# Nanobody mutations against a Clostridium transcriptional antiterminator

Target, a transcriptional antiterminator from Clostridium: MDLTLRLKLLKDGAQIDEDTYNNLLKIIESFKKDFQIELSEENGGMFITHLAVALERIKKKELVEPIEELIFEEVRNDKNFKKANDILGSLENDINISVPEVERPFILMHIVTLLSK

Starting nanobody, numbered sequentially along the chain: QVKLEESGGGLVQAGRSLRLSCAASEHTSNSLFIGWFRQAPGKERESVAVIRKLLDRTSYADSVKGRFTISRDNAKKTLYLQMNSLKPEDTAVYYCAARLISAPRYDSWGQGTQVTVSS

A model of the two together, with the target as the first chain:
């Protein structure tokens, strides 16, 4: 299963709307074009699934429990943390959505992982 | 929903070791995090050790680093916590828990196992 099929299944199953679907396609393209990371089911399936649900949650202003500090401490100390944070900022601009502070650590964890190969 | 069940708790002298097990009713392949938490009487529940599914990385609370080791056996659907050099402050009910991909909270919790460390 590729990521495009995953997104289509999420949309067809009404787990994401058309706007979120299109924003996720933009994010996938941005990774390839701007950051030279080709997202696949293997490296990006969990990331894209998390983003899909998180973006819907952000629209609905729903609560999420924070990431554990013991996890985020290691994310913050990763050599790629600054780059991951810059990438997230770029993605926010691309889709015109500001990610709430409570959601950012999860997304940063995924991006740091992508950067560590 | 995954059902989790802890075992291996008990009373143990300070400086000794104990191994906790957490049996899962099914594979936790959809988990973002799976790990161990503890709650001492009158205190808030705190995270002890967590496995991040991505790249199979482990994270530990500062209070247990170097003494505790989290591990898992996927074939047995079991999560372990090896606790060495136990201290009285490790006394707590220990829980295993799993957080699925994109879940807003930990949604699978065990019932807990008591660990009591006497000096």
């Amino acid at each position: 299963m590729d990521l495009t099929l995953r997104l289509k299944l999420l949309k067809d199953g009404a787990q994401i709307d058309e706007d979120t679907y299109n924003n996720l396609l933009k994010i996938i393209e941005s990774f390839k074009k701007d950051f030279q990371i080709e997202l696949s089911e293997e490296n990006g399936g969990m990331f894209i699934t998390h983003l899909a649900v998180a973006l819907e949650r952000i629209k609905k202003k729903e609560l999420v429990e924070p990431i554990e500090e013991l996890i985020f401490e290691e994310v913050r100390n990763d050599k790629n943390f600054k780059k991951a944070n810059d990438i997230l900022g770029s993605l926010e601009n691309d889709i015109n959505i500001s990610v709430p502070e409570v959601e950012r650590p999860f997304i940063l964890m995924h991006i740091v992982t992508l950067l560590s190969k | 929903q995954v059902k989790l069940e802890e075992s291996g708790g008990g009373l143990v002298q300070a400086g000794r070791s104990l191994r906790l097990s957490c049996a899962a009713s099914e594979h936790t392949s959809n988990s973002l995090f799976i790990g161990w938490f503890r709650q001492a009487p009158g205190k808030e529940r705190e995270s002890v050790a967590v496995i991040r599914k991505l790249l199979d990385r482990t994270s530990y609370a500062d209070s247990v680093k170097g003494r505790f080791t989290i591990s898992r056996d996927n074939a047995k659907k079991t999560l372990y916590l090896q606790m060495n050099s136990l201290k009285p402050e490790d006394t707590a009910v220990y829980y295993c828990a799993a957080r699925l991909i994109s879940a807003p909270r930990y949604d699978s919790w065990g019932q807990g196992t008591q660990v009591t460390v006497s000096s």

All structures and binding outcomes here are computed predictions rather than measurements.

## Trial 1: S102N and P104L

These CDR3 mutations are predicted to diminish binding sharply. Binder Ser102 rests against target His50 and Val53 and hydrogen-bonds through its backbone to target Arg57, whereas asparagine only grazes Val53. Leucine at 104 preserves proline's contacts with target Val64 and Glu65, making position 102 the likelier problem. The starting design remains the incumbent.

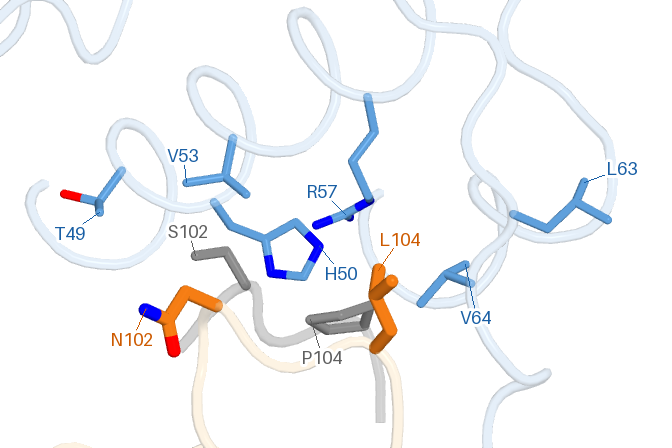
P104L and S102N, with old side chains gray, new ones orange, and target residues including His50, Val53, Arg57 and Val64 blue. Each close-up shows one of several predicted models, with close polar atoms joined by dashes; the discussion ignores those that don't recur across predictions.

## Trial 2: F33H and P104K

The calculation strongly disfavors this pair and finds no reliable binding arrangement. In the incumbent, CDR1 Phe33 meets target Ile67, Ile71, Phe106 and Met109, while CDR3 Pro104 meets target Val64. Polar or charged replacements may suit these hydrophobic partners poorly.

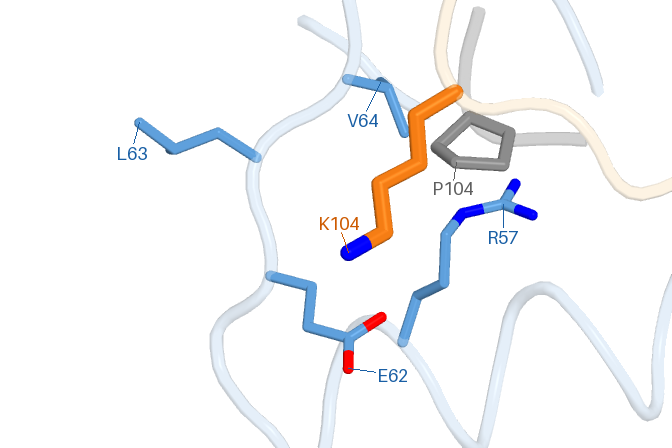
P104K beside target Arg57, Glu62, Leu63 and Val64.

## Trial 3: L54Y, L55Y, S59R and S102N

This variant is expected to be a much weaker binder, and its placement is uncertain. All four side chains grow, including CDR2 Ser59, which touches target Leu70 and Ile71 and hydrogen-bonds to Glu74 in the incumbent. Crowding is plausible, but there are no dependable contacts to confirm it.

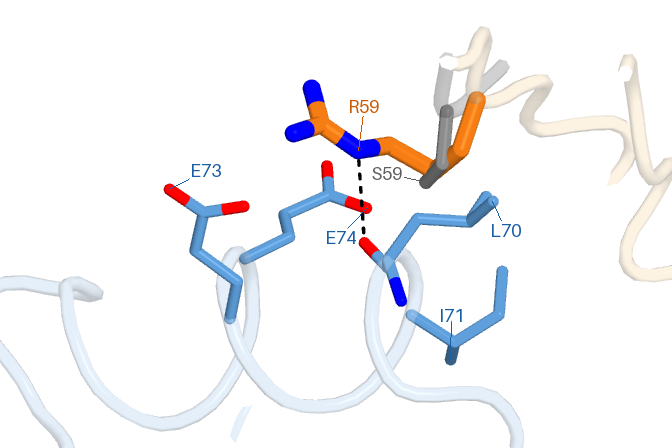
S59R near target Leu70, Ile71, Glu73 and Glu74.

## Trial 4: R52I and I101Y

Together these mutations are predicted to boost binding, and both enter the incumbent. In CDR2, Ile52 gives up arginine's salt bridge to target Glu74 but still touches that residue, along with Ile71 and Met109. A compact nonpolar side chain may fit this largely hydrophobic patch better. In CDR3, Tyr101 keeps isoleucine's contact with target Met46 while losing Thr49 and His50. Neither mutation can be credited alone.

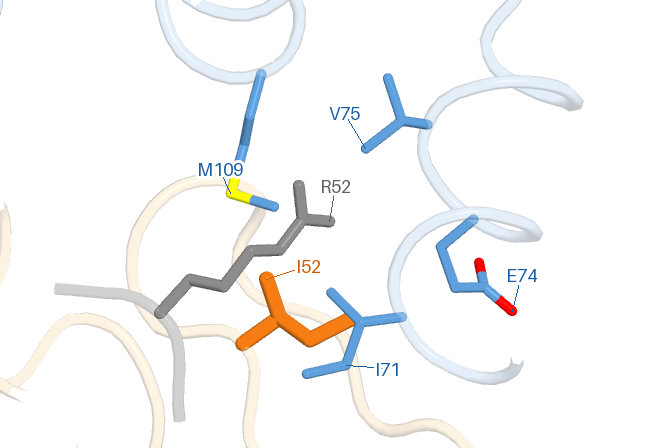
R52I among target Ile71, Glu74, Val75 and Met109.

## Trial 5: L55I and R57E

This CDR2 pair is predicted to be very harmful. Binder Arg57 forms salt bridges with target Glu74 and Asp78; glutamate instead puts a negative charge near Glu74, probably causing repulsion. At binder position 55, leucine reaches target Glu74 and Met109, but isoleucine retains only Glu74.

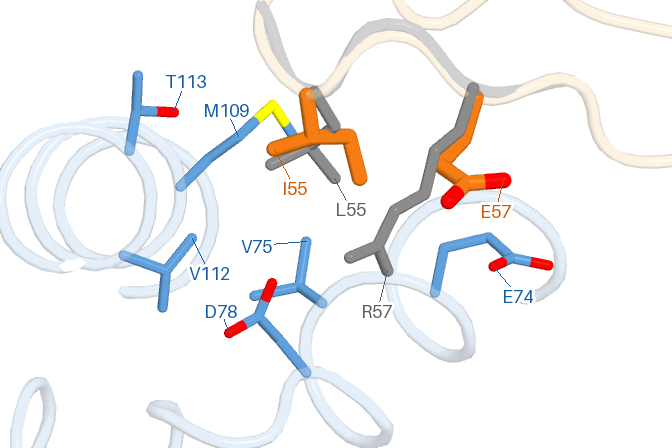
L55I and R57E with target Glu74, Asp78 and Met109.

## Trial 6: I52W and L54Y

The variant is predicted to bind far more weakly than the incumbent. Binder Trp52 adds target Val75 to the existing contacts, but Tyr54 trades leucine's hold on target Met109, His110 and Thr113 for Met46. Binder Leu55 also leaves target Glu74, suggesting that the two large rings displace CDR2.

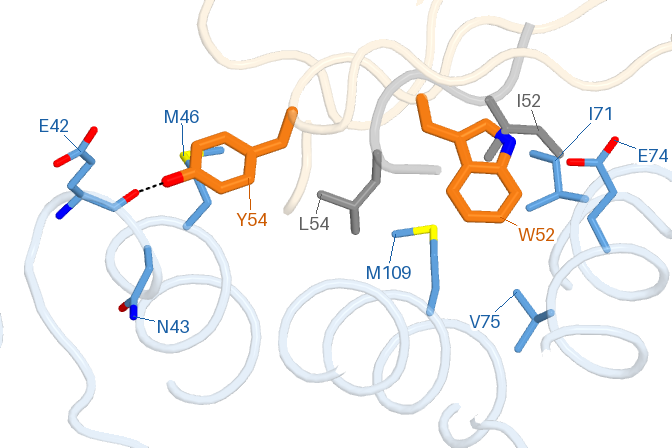
I52W and L54Y with target Met46, Ile71, Val75 and Met109.

## Trial 7: L55V and S59K

The calculation heavily disfavors these mutations. Binder Lys59 gains salt bridges to target Glu73 and Glu74 but loses serine's hydrogen bond to the target Leu70 backbone. Valine at 55, shorter than leucine, only skims target Glu74 and Met109. The added charge pairing apparently cannot make up for a looser fit.

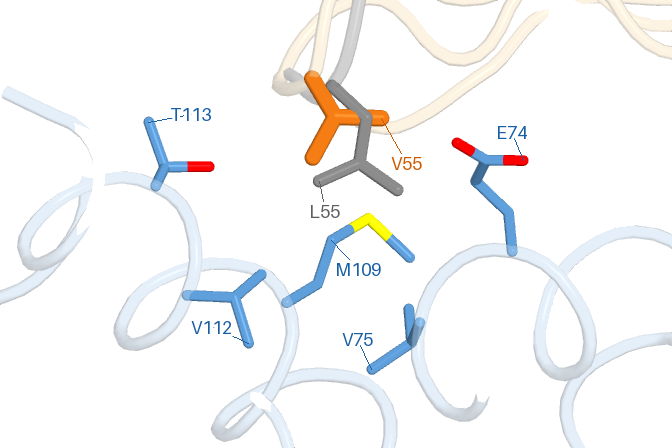
L55V facing target Glu74, Met109, Val112 and Thr113.

## Trial 8: L54Y and P104G

This pair is predicted to diminish binding greatly. Binder Tyr54 keeps leucine's partners, adding target Met46 and a backbone hydrogen bond to Thr113, but neighboring binder Leu55 loses target Met109. In CDR3, Gly104 loses target Val64, and Ser102 loses its bond to target Arg57. Removing the proline ring may loosen that loop.

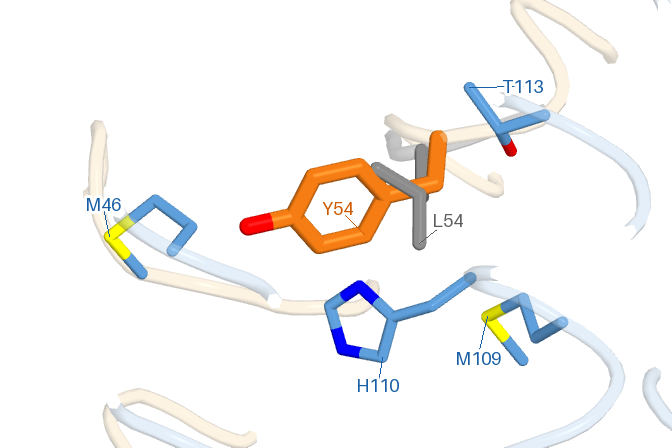
L54Y beside target Met46, Met109, His110 and Thr113.

## Trial 9: I52V, S59K, S102I and R105K

A much weaker binder is expected from this combination. Binder Val52 no longer reaches target Glu74, and Lys59 again exchanges the hydrogen bond to target Leu70 for salt bridges. In CDR3, Ile102 gains target Thr49 but loses both packing and hydrogen bonding with His50, while Lys105 preserves the contact with target Glu65. Several losses may add up.

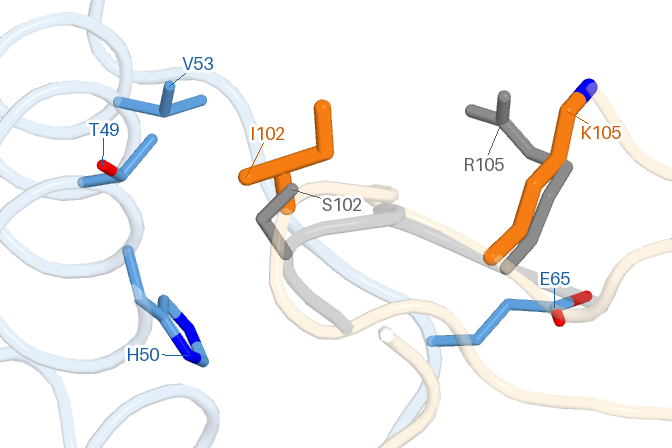
S102I and R105K with target Thr49, His50, Val53 and Glu65.

## Trial 10: V50A, L54Y, L55F and P104L

These mutations are predicted to be highly harmful. The new CDR2 rings make extra contacts, Tyr54 hydrogen-bonding to target His110 and Phe55 reaching target Val75 and Val112. However, binder Ala50 largely loses valine's contact with target Leu70 and Ile71. Binder Leu104 touches more residues than proline but forfeits the backbone bond to target Glu65. Broader contact need not mean a better fit.

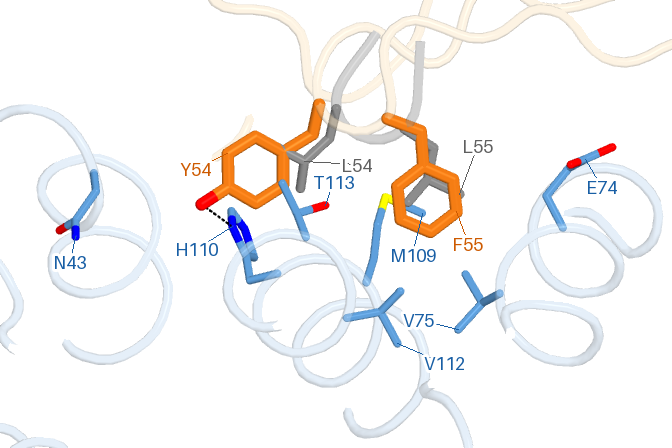
L55F and L54Y near target Val75, Met109, His110 and Val112.

## Trial 11: I52R, L54V, S59R and R105Y

This set is strongly disfavored by the calculation, which cannot place the nanobody reliably. It adds two long, charged side chains to CDR2, shortens binder Leu54, and replaces the CDR3 arginine lying against target Glu65. Without trustworthy contacts, the cause stays unresolved.

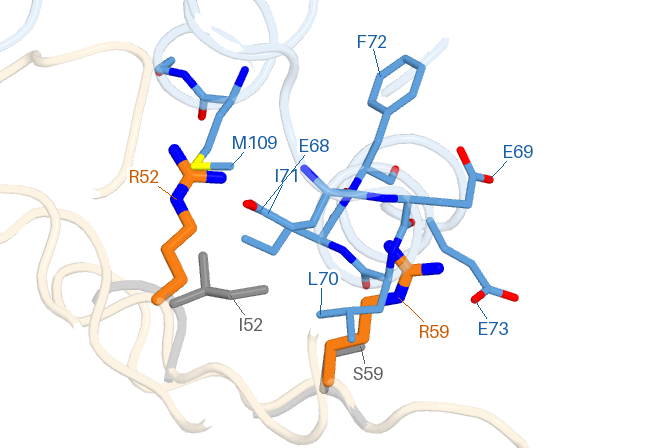
I52R and S59R, overlaid on the incumbent's pose, near target Leu70, Ile71, Glu73 and Met109.

## Trial 12: L32I and L55F

With these mutations, the nanobody is predicted to bind much more weakly. Binder Phe55 again adds target Val75 and Val112, but its neighbors lose ground: Ile52 leaves target Met109, and Leu54 leaves target Thr113. In CDR1, Ile32 loses target Phe106. The ring may gain its contacts at the surrounding loop's expense.

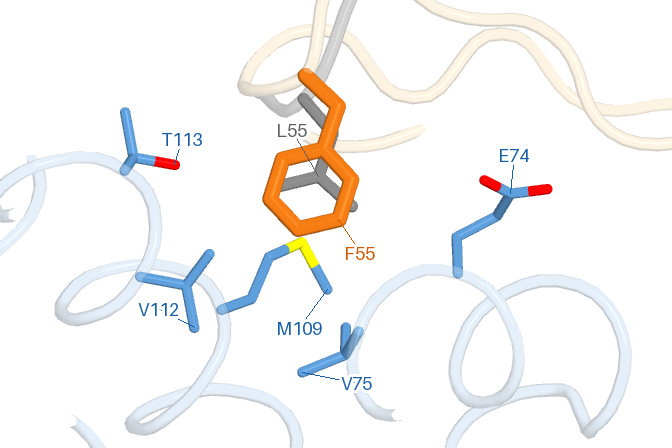
L55F among target Glu74, Val75, Met109, Val112 and Thr113.

## Trial 13: I52L and L55I

These swaps are predicted to diminish binding substantially. Both binder positions keep target Glu74 but lose Met109. Leucine and isoleucine are isomers, so the result suggests that where a side chain branches matters here, even when size and hydrophobicity are preserved.

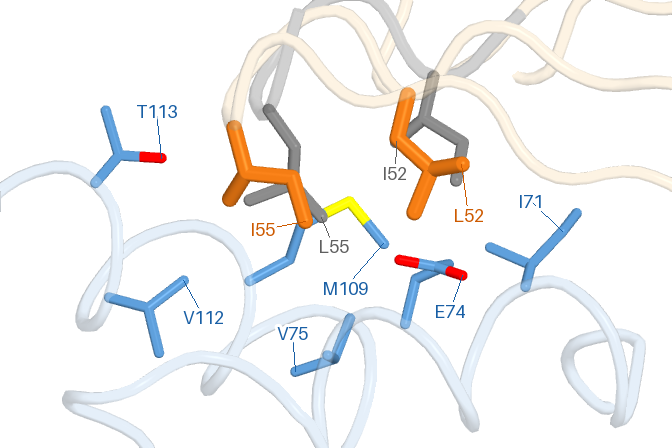
L55I and I52L with target Ile71, Glu74 and Met109.

## Trial 14: F33L and R57K

The calculation favors this pair, and both mutations join the incumbent. Binder Leu33 retains target Ile71 and Phe106 but loses Ile67 and Met109. Binder Lys57 merely brushes target Glu74, so arginine's salt bridges appear dispensable. Elsewhere, binder Leu54 gains a backbone hydrogen bond to target Thr113, and Tyr101 reaches target Met109. The loops may settle better, though the contacts do not fully explain the gain.

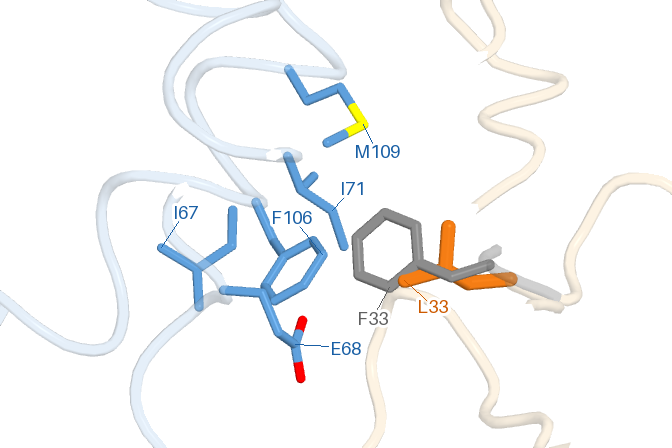
F33L beside target Ile67, Ile71, Phe106 and Met109.

## Trial 15: K53N, L100A, S102G and Y106W

This variant is predicted to bind more tightly and becomes the incumbent. Binder Gly102 replaces serine's packing against target His50 with a backbone hydrogen bond and keeps the bond to target Arg57. Binder Trp106 preserves tyrosine's interactions with target Glu68 and adds a backbone bond to Glu65, to which binder Arg99 also regains a hydrogen bond. CDR3 may therefore sit better. Binder positions 53 and 100 make no lasting target contact before or after, but could contribute indirectly.

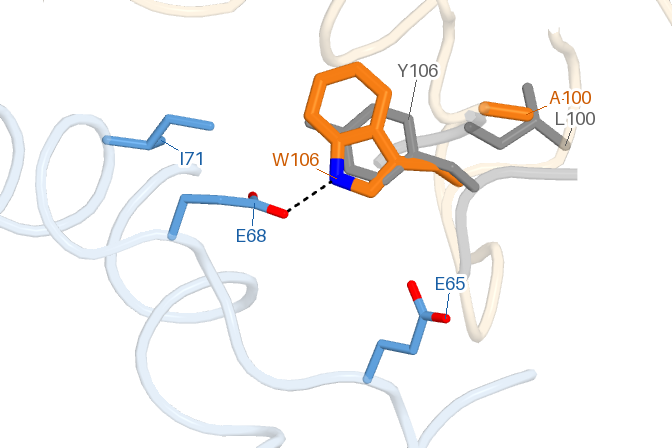
Y106W and L100A with target Glu65, Glu68 and Ile71.

## Trial 16: L55I, T58A, G102L and R105L

The combination is predicted to be severely harmful. Binder Leu102 touches target Thr49 and His50 but loses glycine's backbone bonds, while Ile55 keeps only faint contact with target Glu74 and Met109. Contacts at binder positions 58 and 105 are unchanged, so suspicion falls on 55 and 102.

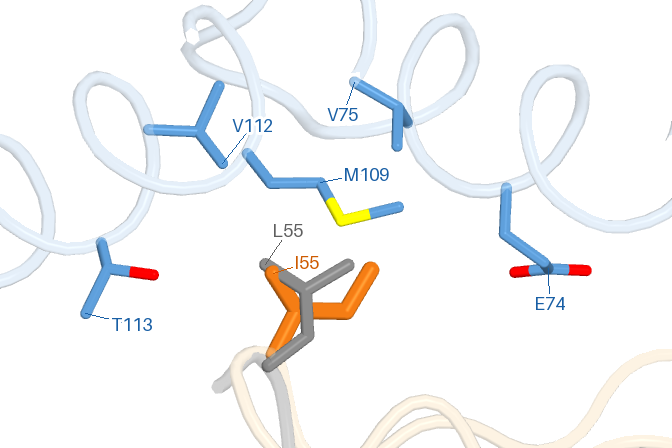
L55I facing target Glu74, Val75, Met109, Val112 and Thr113.

## Trial 17: L55V and Y101W

This pair is expected to give a far weaker binder. Binder Trp101 meets target Met46 and His110 as tyrosine does. Val55 scarcely reaches the target, and binder Leu32 and Ile52 both lose target Met109, pointing to poorer packing around that methionine.

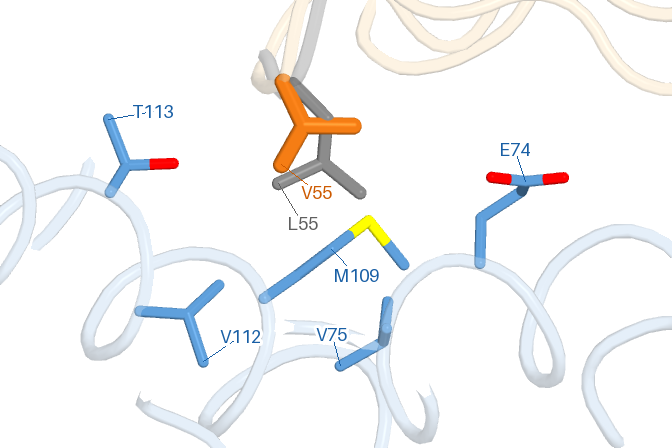
L55V near target Glu74, Met109, Val112 and Thr113.

## The resulting design

The incumbent from trial 15 is the best overall and is predicted to bind far more tightly than the start. It carries F33L, R52I, K53N, R57K, L100A, I101Y, S102G and Y106W.

Final sequence: QVKLEESGGGLVQAGRSLRLSCAASEHTSNSLLIGWFRQAPGKERESVAVIINLLDKTSYADSVKGRFTISRDNAKKTLYLQMNSLKPEDTAVYYCAARAYGAPRWDSWGQGTQVTVSS

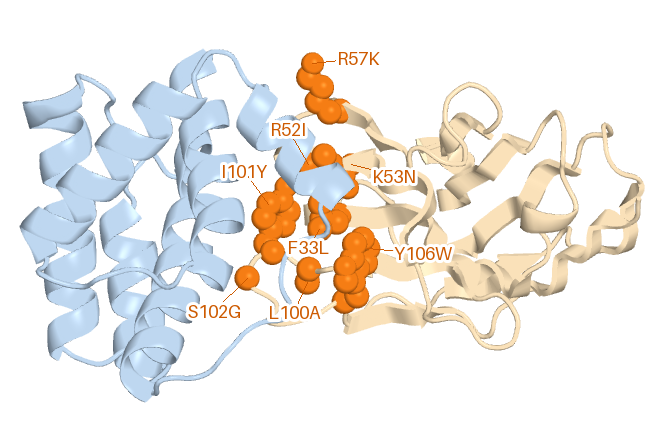
The final complex, with the target pale blue, the binder pale orange, and side chains that differ from the start as orange spheres.

## What the target wants from a binder

The predictions favor medium-sized aliphatic side chains over the target's helical surface around Ile71, Phe106 and Met109. Binder Leu32, Leu33, Val50, Ile52, Leu54 and Leu55 provide them, while the small Ser59 hydrogen-bonds to the target Leu70 backbone.

In CDR3, they favor residues that support backbone hydrogen bonds: Gly102 with target His50 and Arg57, and Arg99, Pro104 and Trp106 with target Glu65. Aromatic rings are accommodated at binder position 101, against target Met46 and His110, and at 106, against target Glu68.

The calculations disfavor every variant that replaces binder Leu54, Leu55 or Pro104, enlarges residue 102, or puts a long positive side chain at 59. A negative charge near target Glu74 also looks worth avoiding. Because every trial combines mutations, these preferences remain inferences, but together they favor close shape matching and backbone bonding over extra bulk or salt bridges.